# Reading an antibody interface on an Hpt domain

The target is an Hpt domain-containing protein from a Gammaproteobacteria bacterium. The site is almost entirely helical and mixes hydrophobic, polar and charged side chains.

Target sequence: MITDTSVVRISADLADLVPRYLNNRQSDLDAARQLLRDGDFYLLAGMAHRIRGSASSYGFVGLDVIAKAIERAAQQRDSADIEHHLQALERFLQNVEVAYV

Starting antibody Fv: VH: QVQLKQSGPGLVQPSQSLSITCTVSGFSLKSNDVHWVRQSPGKGLEWLGVIEYDGETAYNTPFTSRLSINKDNSKSQVFFKMNSLQSNDTAIYYCARDHIVGDGNLEYWGQGTLVTVSA VL: DILLTQSPVILSVSPGERVSFSCRASQSVFVNLHWYQQRTNGSPRLLIKYATKLNSGIPSRFSGSGSGTDFTLSINSVESEDIADYYCQQSLSTHLTFGAGTKLELK

Modelled complex:
Amino acid sequence: MITDTSVVRISADLADLVPRYLNNRQSDLDAARQLLRDGDFYLLAGMAHRIRGSASSYGFVGLDVIAKAIERAAQQRDSADIEHHLQALERFLQNVEVAYV
Amino acid sequence: QVQLKQSGPGLVQPSQSLSITCTVSGFSLKSNDVHWVRQSPGKGLEWLGVIEYDGETAYNTPFTSRLSINKDNSKSQVFFKMNSLQSNDTAIYYCARDHIVGDGNLEYWGQGTLVTVSA
Amino acid sequence: DILLTQSPVILSVSPGERVSFSCRASQSVFVNLHWYQQRTNGSPRLLIKYATKLNSGIPSRFSGSGSGTDFTLSINSVESEDIADYYCQQSLSTHLTFGAGTKLELK
């Protein structure tokens, strides 16, 4: 069985910050789940926007797409859709592999 | 090394506009956000807004009608403009950058620009 | 907006004493709380990131604790160079807010 490739290509200049960057995104996931439970869609959308910005800037394209989806779902106050995309975020953070270029 | 250098101090008459240029070095504006924060006597620090790596802006709600932040990536310059100043806008104005884009913990600060609005 | 309330307004201590600064958030900011030092005529200097993480180049006598709504910055043995104003700041979302500050002075 061929496993799906989930390698993210990141500038080698960022190699020293990537582990801390991803750890901070794990903290964001934990906070986002609590914000969803509390129904705080405004803060959740703002957090997702911040995640999307950094992901786009550093080239974490898969993360960028997930964060954009969370932002849109939060703006629509769609709890089920937010939960779906938070699960995608969790899987991304668990499985991401970085190739430095 | 990362540096943010701001244009000099200013005296502004009421109802006039404030312009500050933040010139950056040691990093790319294409890859980093720049925040603006002011500090008024007795009030402490107040976040004003941000221009993001892609040129998108966000402003603190009280300032949305009179604040404009722009940049020129090729010149490494960020331009802060605020209109309709009043005496309570007297403050030190800072540009600042976080180390990891989007984390919002501002590691690098300009030297500050003292702005005095005459009474 | 997330309000950050710092207490006390002024701390007066002798050199070598332990001091603690309090920051309380009007709603949970989880661990998205940062601490700054500002000396007279200086720009703010980032001390602590994410409630507990010491920023590069900051002396180990500084520490941070807390999560959610209650946060503490501590200096375990105050030195004369620590005379400054101290601010907390949250970054849960794009819209940042700061506390009003605590002034540290030596007796």
């Amino acid at each position: 069985m061929i496993t799906d490739t989930s390698v993210v290509r990141i500038s080698a200049d960022l190699a020293d910050l990537v582990p801390r960057y991803l750890n901070n995104r794990q903290s964001d996931l934990d906070a986002a789940r609590q914000l969803l439970r509390d129904g705080d869609f405004y803060l959740l959308a703002g957090m997702a926007h911040r995640i999307r910005g950094s992901a786009s800037s550093y080239g974490f394209v898969g993360l960028d797409v997930i964060a954009k989806a969370i932002e849109r779902a939060a703006q629509q106050r769609d709890s089920a859709d937010i939960e779906h995309h938070l699960q995608a975020l969790e899987r991304f953070l668990q499985n991401v592999e970085v190739a430095y270029v | 090394q990362v540096q943010l250098k701001q244009s000099g101090p200013g005296l502004v008459q009421p109802s006039q506009s404030l312009s500050i240029t933040c010139t950056v070095s040691g990093f790319s504006l294409k890859s980093n956000d720049v925040h603006w924060v002011r500090q008024s006597p007795g009030k402490g620090l107040e976040w004003l807004g941000v221009i993001e790596y892609d040129g998108e802006t966000a402003y603190n709600t009280p300032f949305t009608s009179r604040l404009s932040i722009n940049k020129d990536n090729s010149k490494s310059q960020v331009f802060f403009k605020m209109n309709s100043l009043q005496s309570n806008d007297t403050a030190i104005y800072y540009c600042a950058r976080d180390h990891i884009v989007g984390d919002g913990n501002l590691e690098y600060w300009g030297q500050g620009t003292l702005v005095t609005v005459s009474a | 907006d997330i309000l950050l309330t710092q207490s006390p307004v002024i701390l007066s201590v002798s050199p070598g004493e332990r001091v603690s600064f309090s920051c309380r958030a009007s709603q949970s900011v989880f661990v998205n709380l940062h601490w700054y030092q500002q000396r007279t005529n200086g720009s703010p200097r980032l001390l602590i990131k994410y409630a507990t993480k010491l920023n590069s180049g900051i002396p180990s006598r500084f520490s941070g604790s807390g999560s959610g709504t209650d946060f503490t910055l501590s200096i375990n043995s105050v030195e004369s160079e620590d005379i400054a104003d101290y601010y907390c700041q949250q970054s849960l979302s794009t819209h940042l807010t700061f506390g009003a500050g605590t002034k540290l002075e030596l007796k």

None of these binders has been made or tested, so every structure and outcome is a prediction. Numbering is sequential along each chain, and binder residues are marked heavy or light.

At the start, the heavy chain's third loop reaches target Y21, N24, R25, R50, S54 and Y58, while its other loops meet the stretch from target H49 to S57. The light chain rests against target N24, A31, Q34, L35, G46 and M47.

## Heavy E52I + heavy Y53W + light S91N

Would this candidate outcompete the starting design? No, it is predicted to lose.

Heavy E52 hydrogen-bonds to target H49, whereas isoleucine finds no lasting partner. Tryptophan at heavy 53 keeps the tyrosine's packing against target S56 and S57 and bonds to the G53 backbone. Light 91 grazes target R50 either way, but heavy G102 loses its backbone bond to that arginine. The lost bonds may outweigh the new one, though no single substitution can be blamed.

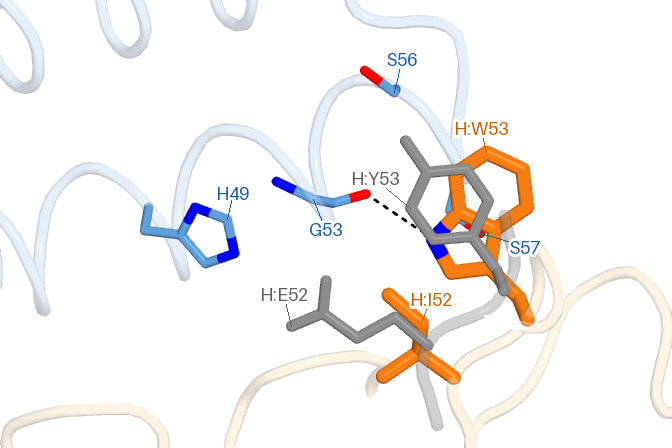
Heavy Y53W and E52I, with old side chains gray and new ones orange, beside target H49, G53, S56 and S57 in blue. The close-ups each come from a single predicted structure, whose polar contacts are dashed; some don't hold up in repeat predictions, and the text doesn't count them.

## Heavy Y53H + heavy H99Y + light V31S

How would you characterise binding here? It is impaired, by prediction.

Histidine at heavy 53 still lies against target G53 and S57 and hydrogen-bonds to S56. Heavy 99 goes from brushing target Y58 to packing against L17, while light 31 gives up a faint touch on target S27. Heavy V101 also loses its backbone bond to target Y58, so the new contacts may come at a cost to the loop's fit.

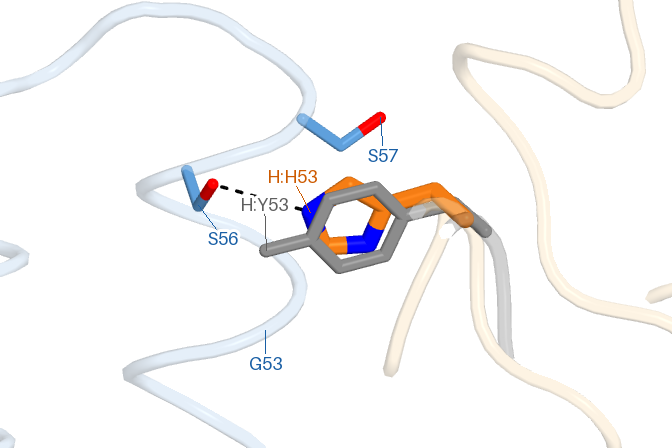
Heavy Y53H beside target G53, S56 and S57.

## Light F30D + light S93G

Which way does affinity shift? Downward, and the predicted drop is large.

Light F30 covers target A31, Q34 and L35, and light S93 rests on target G46. The candidate cannot be placed reliably, so its contacts are unknown. Aspartate is probably a poor match for that mostly nonpolar patch, and glycine may loosen its loop.

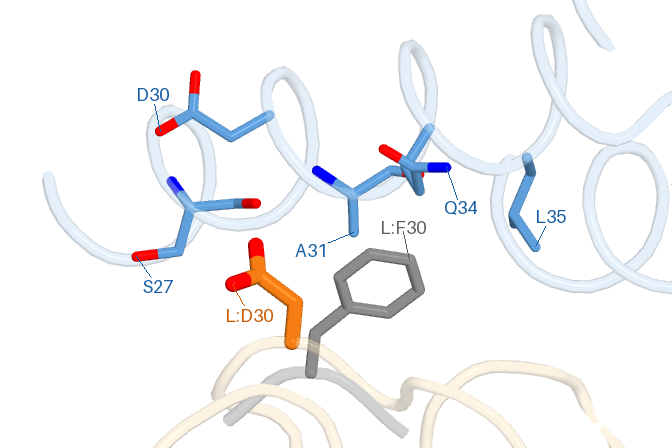
Light F30D beside target S27, D30, A31, Q34 and L35.

## Heavy I100M + light L92Q

Briefly, what does this pair do to binding? It impairs predicted binding severely.

Heavy I100 sits against target Y21 and Y58, while light L92 lies on target M47 and bonds to R50 through its backbone. No dependable binding arrangement emerges after the change. Trading two branched hydrophobic side chains for flexible methionine and polar glutamine plausibly weakens the packing, but their shares cannot be separated.

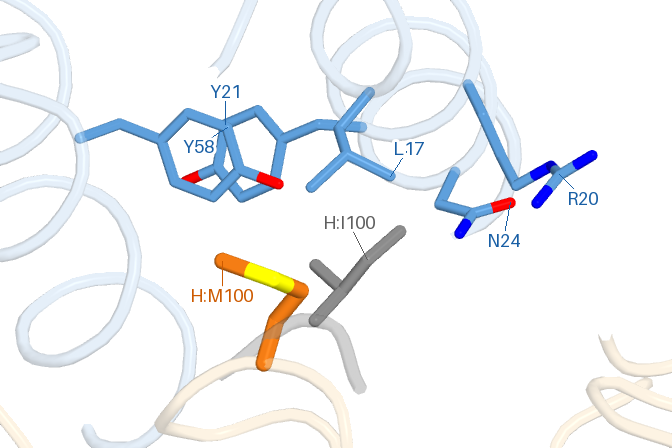
Heavy I100M among target L17, R20, Y21, N24 and Y58.

## Light Y50R

Can you tell whether this damages the interface? Yes, binding is expected to suffer.

Arginine lies against target N24, as the tyrosine does, but it also brings a positive charge close to target R25. Repulsion is the likely cost.

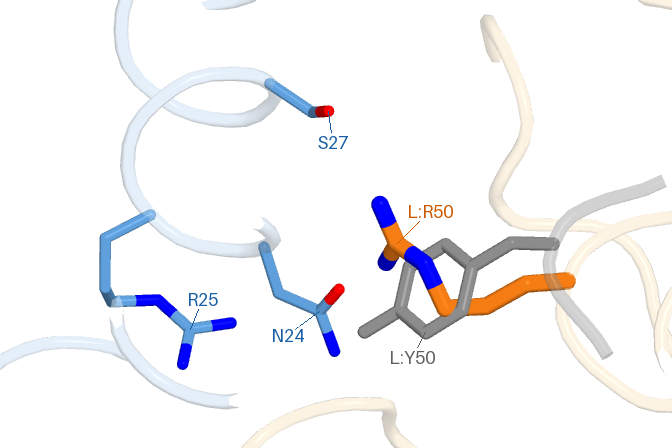
Light Y50R beside target N24, R25 and S27.

## Heavy E52L

Would swapping in this candidate improve our hit? No, it is a predicted setback.

Leucine packs against target H49 but cannot reproduce glutamate's hydrogen bond, and the backbone bond from heavy V101 to target Y58 disappears too. Together with the earlier isoleucine, this suggests that a purely aliphatic side chain suits heavy 52 poorly.

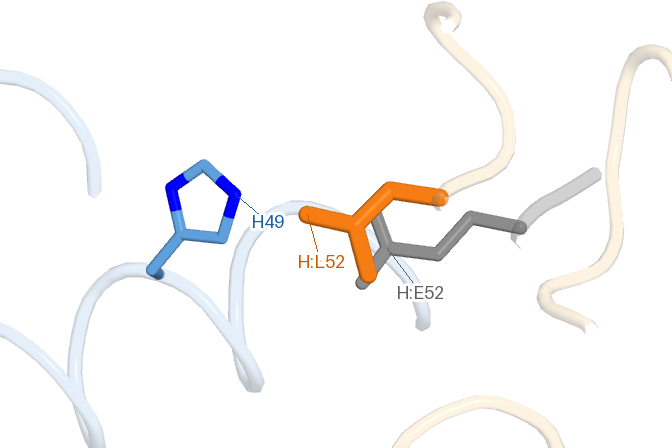
Heavy E52L beside target H49.

## Light F30T + light N32E + light S93D

Would this candidate beat the best design so far? No, it is predicted to lose by a wide margin.

Threonine removes the ring that covers target A31, Q34 and L35. Acids arrive at light 32, previously just touching target D28 and R50, and at light 93, previously against target G46. The modelled complex is too uncertain to show new contacts, but lost packing and repulsion from target D28 are both plausible.

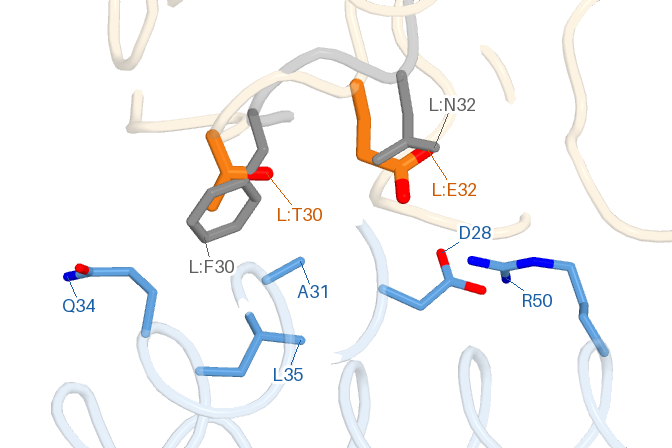
Light F30T and N32E beside target D28, A31, Q34, L35 and R50.

## Light Y50K

What binding outcome would you assign to lysine? Impaired binding is the prediction, so the starting design still leads.

Lysine keeps the contact with target N24 and, like arginine, puts a positive charge near R25. Elsewhere, heavy E52 gains packing on target H49 and heavy V101 a backbone bond to target R25. However, heavy I100 loses its packing on target Y21, heavy V101 its packing on target Y58, and light L92 its bond to target R50. With both basic residues faring worse, charge looks like the shared problem.

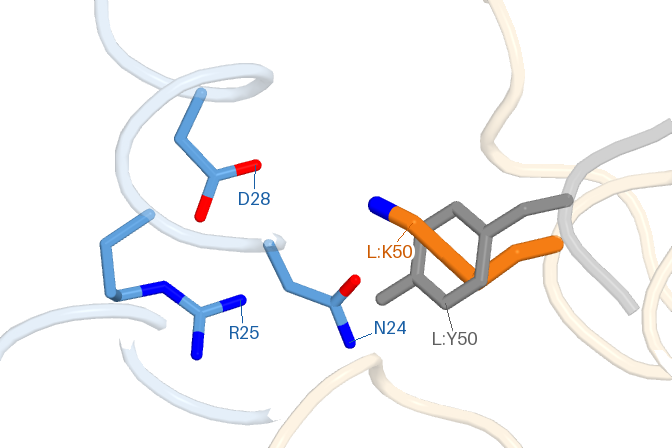
Light Y50K beside target N24, R25 and D28.

## Heavy S31I

In which direction does this move affinity? Upward, by prediction, and this candidate becomes the best design so far.

Serine and isoleucine at this first-loop position make the same backbone hydrogen bond to target S57, so the contacts do not explain the gain. A bond made through the backbone can, however, leave the side chain free to vary.

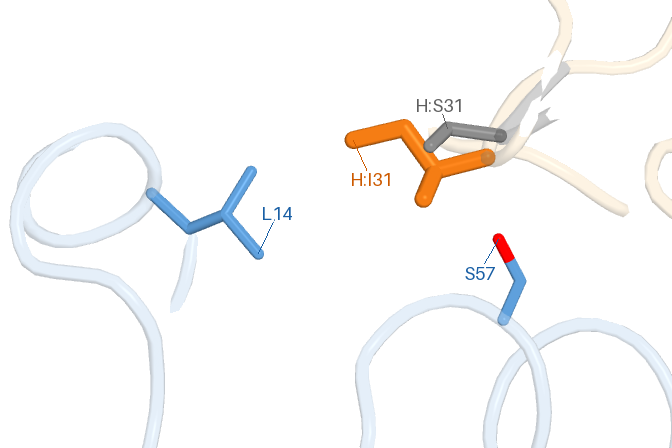
Heavy S31I beside target L14 and S57.

## Heavy E52H + heavy H99D + light T94Y

In short, what happens to binding? It is predicted to improve, and all three substitutions are carried forward.

Heavy 52 trades its bond to target H49 for packing on G53. Heavy 99, previously just skimming target R20 and Y58, now forms a salt bridge with R20. Light 94 goes from faint contact with target G46, H49 and R50 to laying a ring against the latter two.

Around them, heavy E56 pairs with target R52, light Q27 meets target L43, and light S93 bonds to that leucine's backbone, although heavy V101 loses its bond to target Y58. Charge pairing and fuller packing probably help, but the credit belongs to the combination.

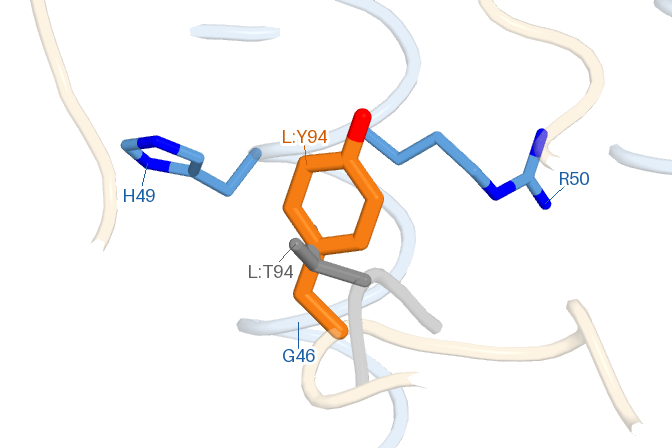
Light T94Y beside target G46, H49 and R50.

## Heavy I100E

Does this substitution damage the interface? Yes, modelled binding suffers badly.

In the best design so far, heavy I100 packs against target R20 and Y21. Glutamate instead touches target L17 and makes a backbone bond to Y58. Heavy V101 shifts from target S54 to Y21, and heavy D103 gains a salt bridge with target R50. Meanwhile, heavy D99 loses its bridge to target R20 and heavy G102 its bond to target R50. Even with an arginine nearby, an acid here seems to unsettle the whole loop.

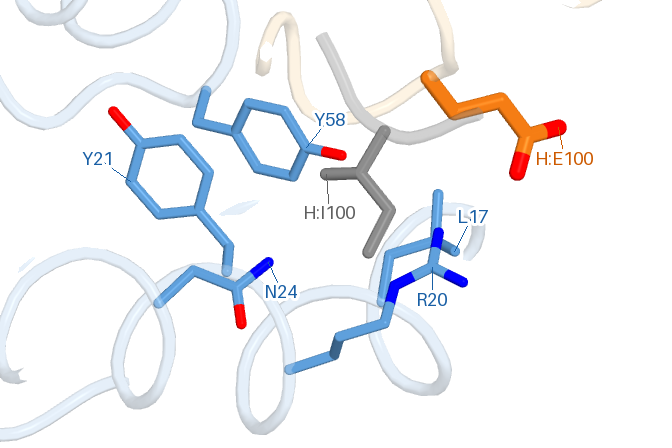
Heavy I100E among target L17, R20, Y21, N24 and Y58.

## Light V31M

Would this swap give us a better hit? No, it is a lateral change in predicted binding and is not kept.

Valine only grazes target S27, and methionine makes no persistent contact, so there is probably little at stake.

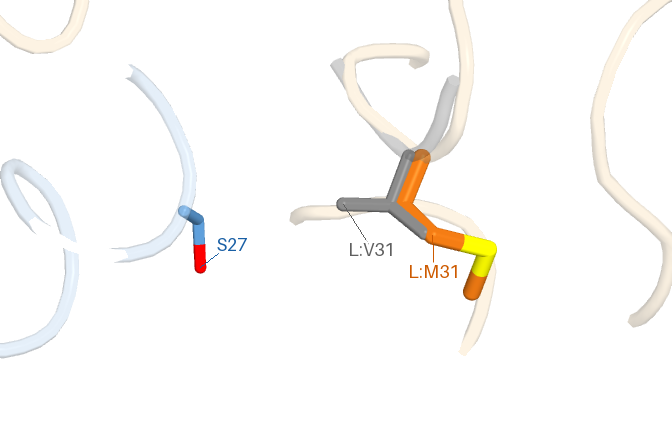
Light V31M beside target S27.

## Heavy Y53S + heavy D99E

Would this pair outcompete the best design so far? Yes, it is predicted to, and both substitutions are kept.

Heavy Y53 packs along target G53, S56 and S57 and hydrogen-bonds to S56. Serine replaces those contacts with bonds to target S57 and the G53 backbone. The longer acid at heavy 99 retains the bridge to target R20, while heavy I100 adds packing on target L17 and heavy D103 on target N24. A smaller polar residue and a longer reach may let the loops settle better, though neither is examined alone.

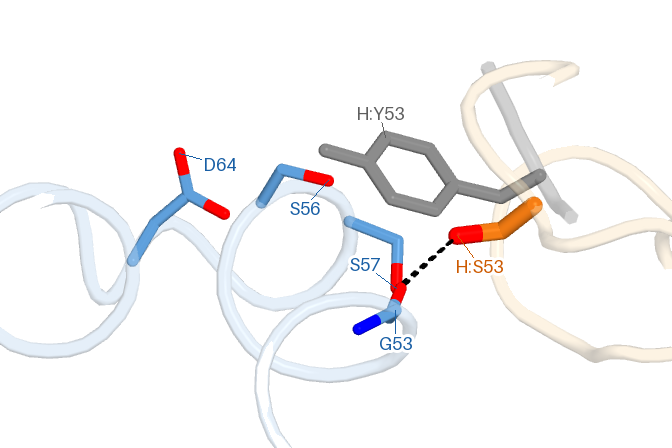
Heavy Y53S beside target G53, S56, S57 and D64.

## Heavy V101K + light L92P

How would you describe this candidate's binding? It is greatly impaired, according to the prediction.

Heavy V101 rests on target S54 and Y58, and light L92 supplies packing on target M47 and a backbone bond to R50. The candidate has no trustworthy placement. Lysine may force a charge into a snug contact, and proline may distort the light loop's backbone.

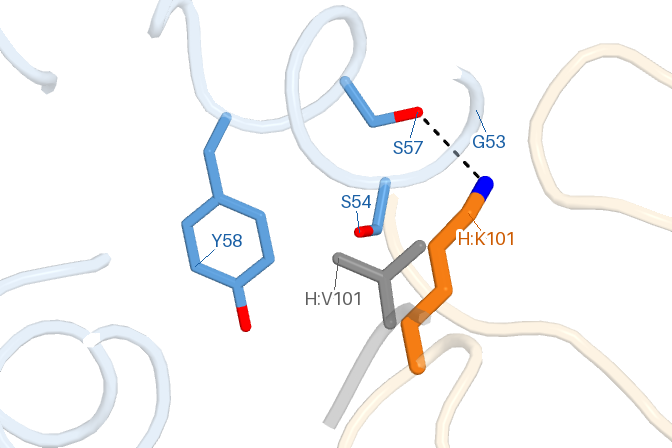
Heavy V101K beside target G53, S54, S57 and Y58.

## Heavy I100V + light Y94R

Where does affinity go with this pair? It is expected to fall steeply, and neither substitution is kept.

Valine, one carbon smaller than isoleucine, holds target Y21 but lets go of L17 and R20. Arginine at light 94 packs against and bonds to target H49, but lacks the tyrosine's packing on R50. Light D1 also loses its bond to target Y42, and light Q27 its contact with target L43. Thinner contact on both chains may explain the fall.

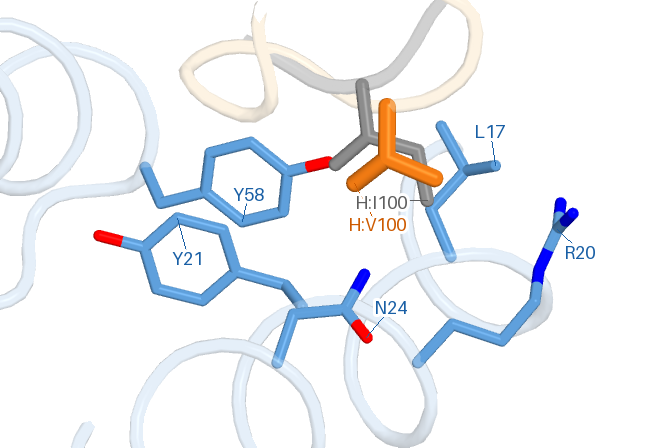
Heavy I100V among target L17, R20, Y21, N24 and Y58.

## Heavy S31I + E52H + Y53S + H99E, with light T94Y

The overall best design carries these substitutions. It is predicted to bind far better than the start, with a confidently modelled interface.

Final sequence: VH: QVQLKQSGPGLVQPSQSLSITCTVSGFSLKINDVHWVRQSPGKGLEWLGVIHSDGETAYNTPFTSRLSINKDNSKSQVFFKMNSLQSNDTAIYYCARDEIVGDGNLEYWGQGTLVTVSA VL: DILLTQSPVILSVSPGERVSFSCRASQSVFVNLHWYQQRTNGSPRLLIKYATKLNSGIPSRFSGSGSGTDFTLSINSVESEDIADYYCQQSLSYHLTFGAGTKLELK

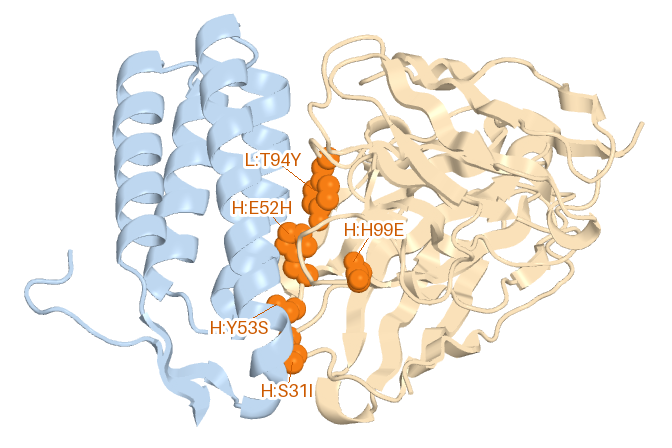
The whole final complex, with the target pale blue, the binder pale orange and side chains that differ from the start as orange spheres.

So what does this target want? The predictions favor hydrophobic anchors: heavy I100 on target L17, R20 and Y21, heavy V101 on target S54 and Y58, light F30 on target A31, Q34 and L35, and light L92 on target M47. The evidence for the last three comes only from combined substitutions. Isoleucine at heavy 31 helps on its own, and in the final complex it lies against target L14 and S57.

Around these anchors, the favored design faces arginines with acids: heavy E99 with target R20, heavy D103 with target R25, and heavy E56 with target R52. As parts of combinations, the predictions also favor rings at heavy 52 and light 94 beside target H49, and a small hydrogen-bonding residue at heavy 53.

They argue against a positive charge at light 50, an aliphatic residue at heavy 52, an acid at heavy 100, and combinations that shrink the hydrophobic anchors or make them polar.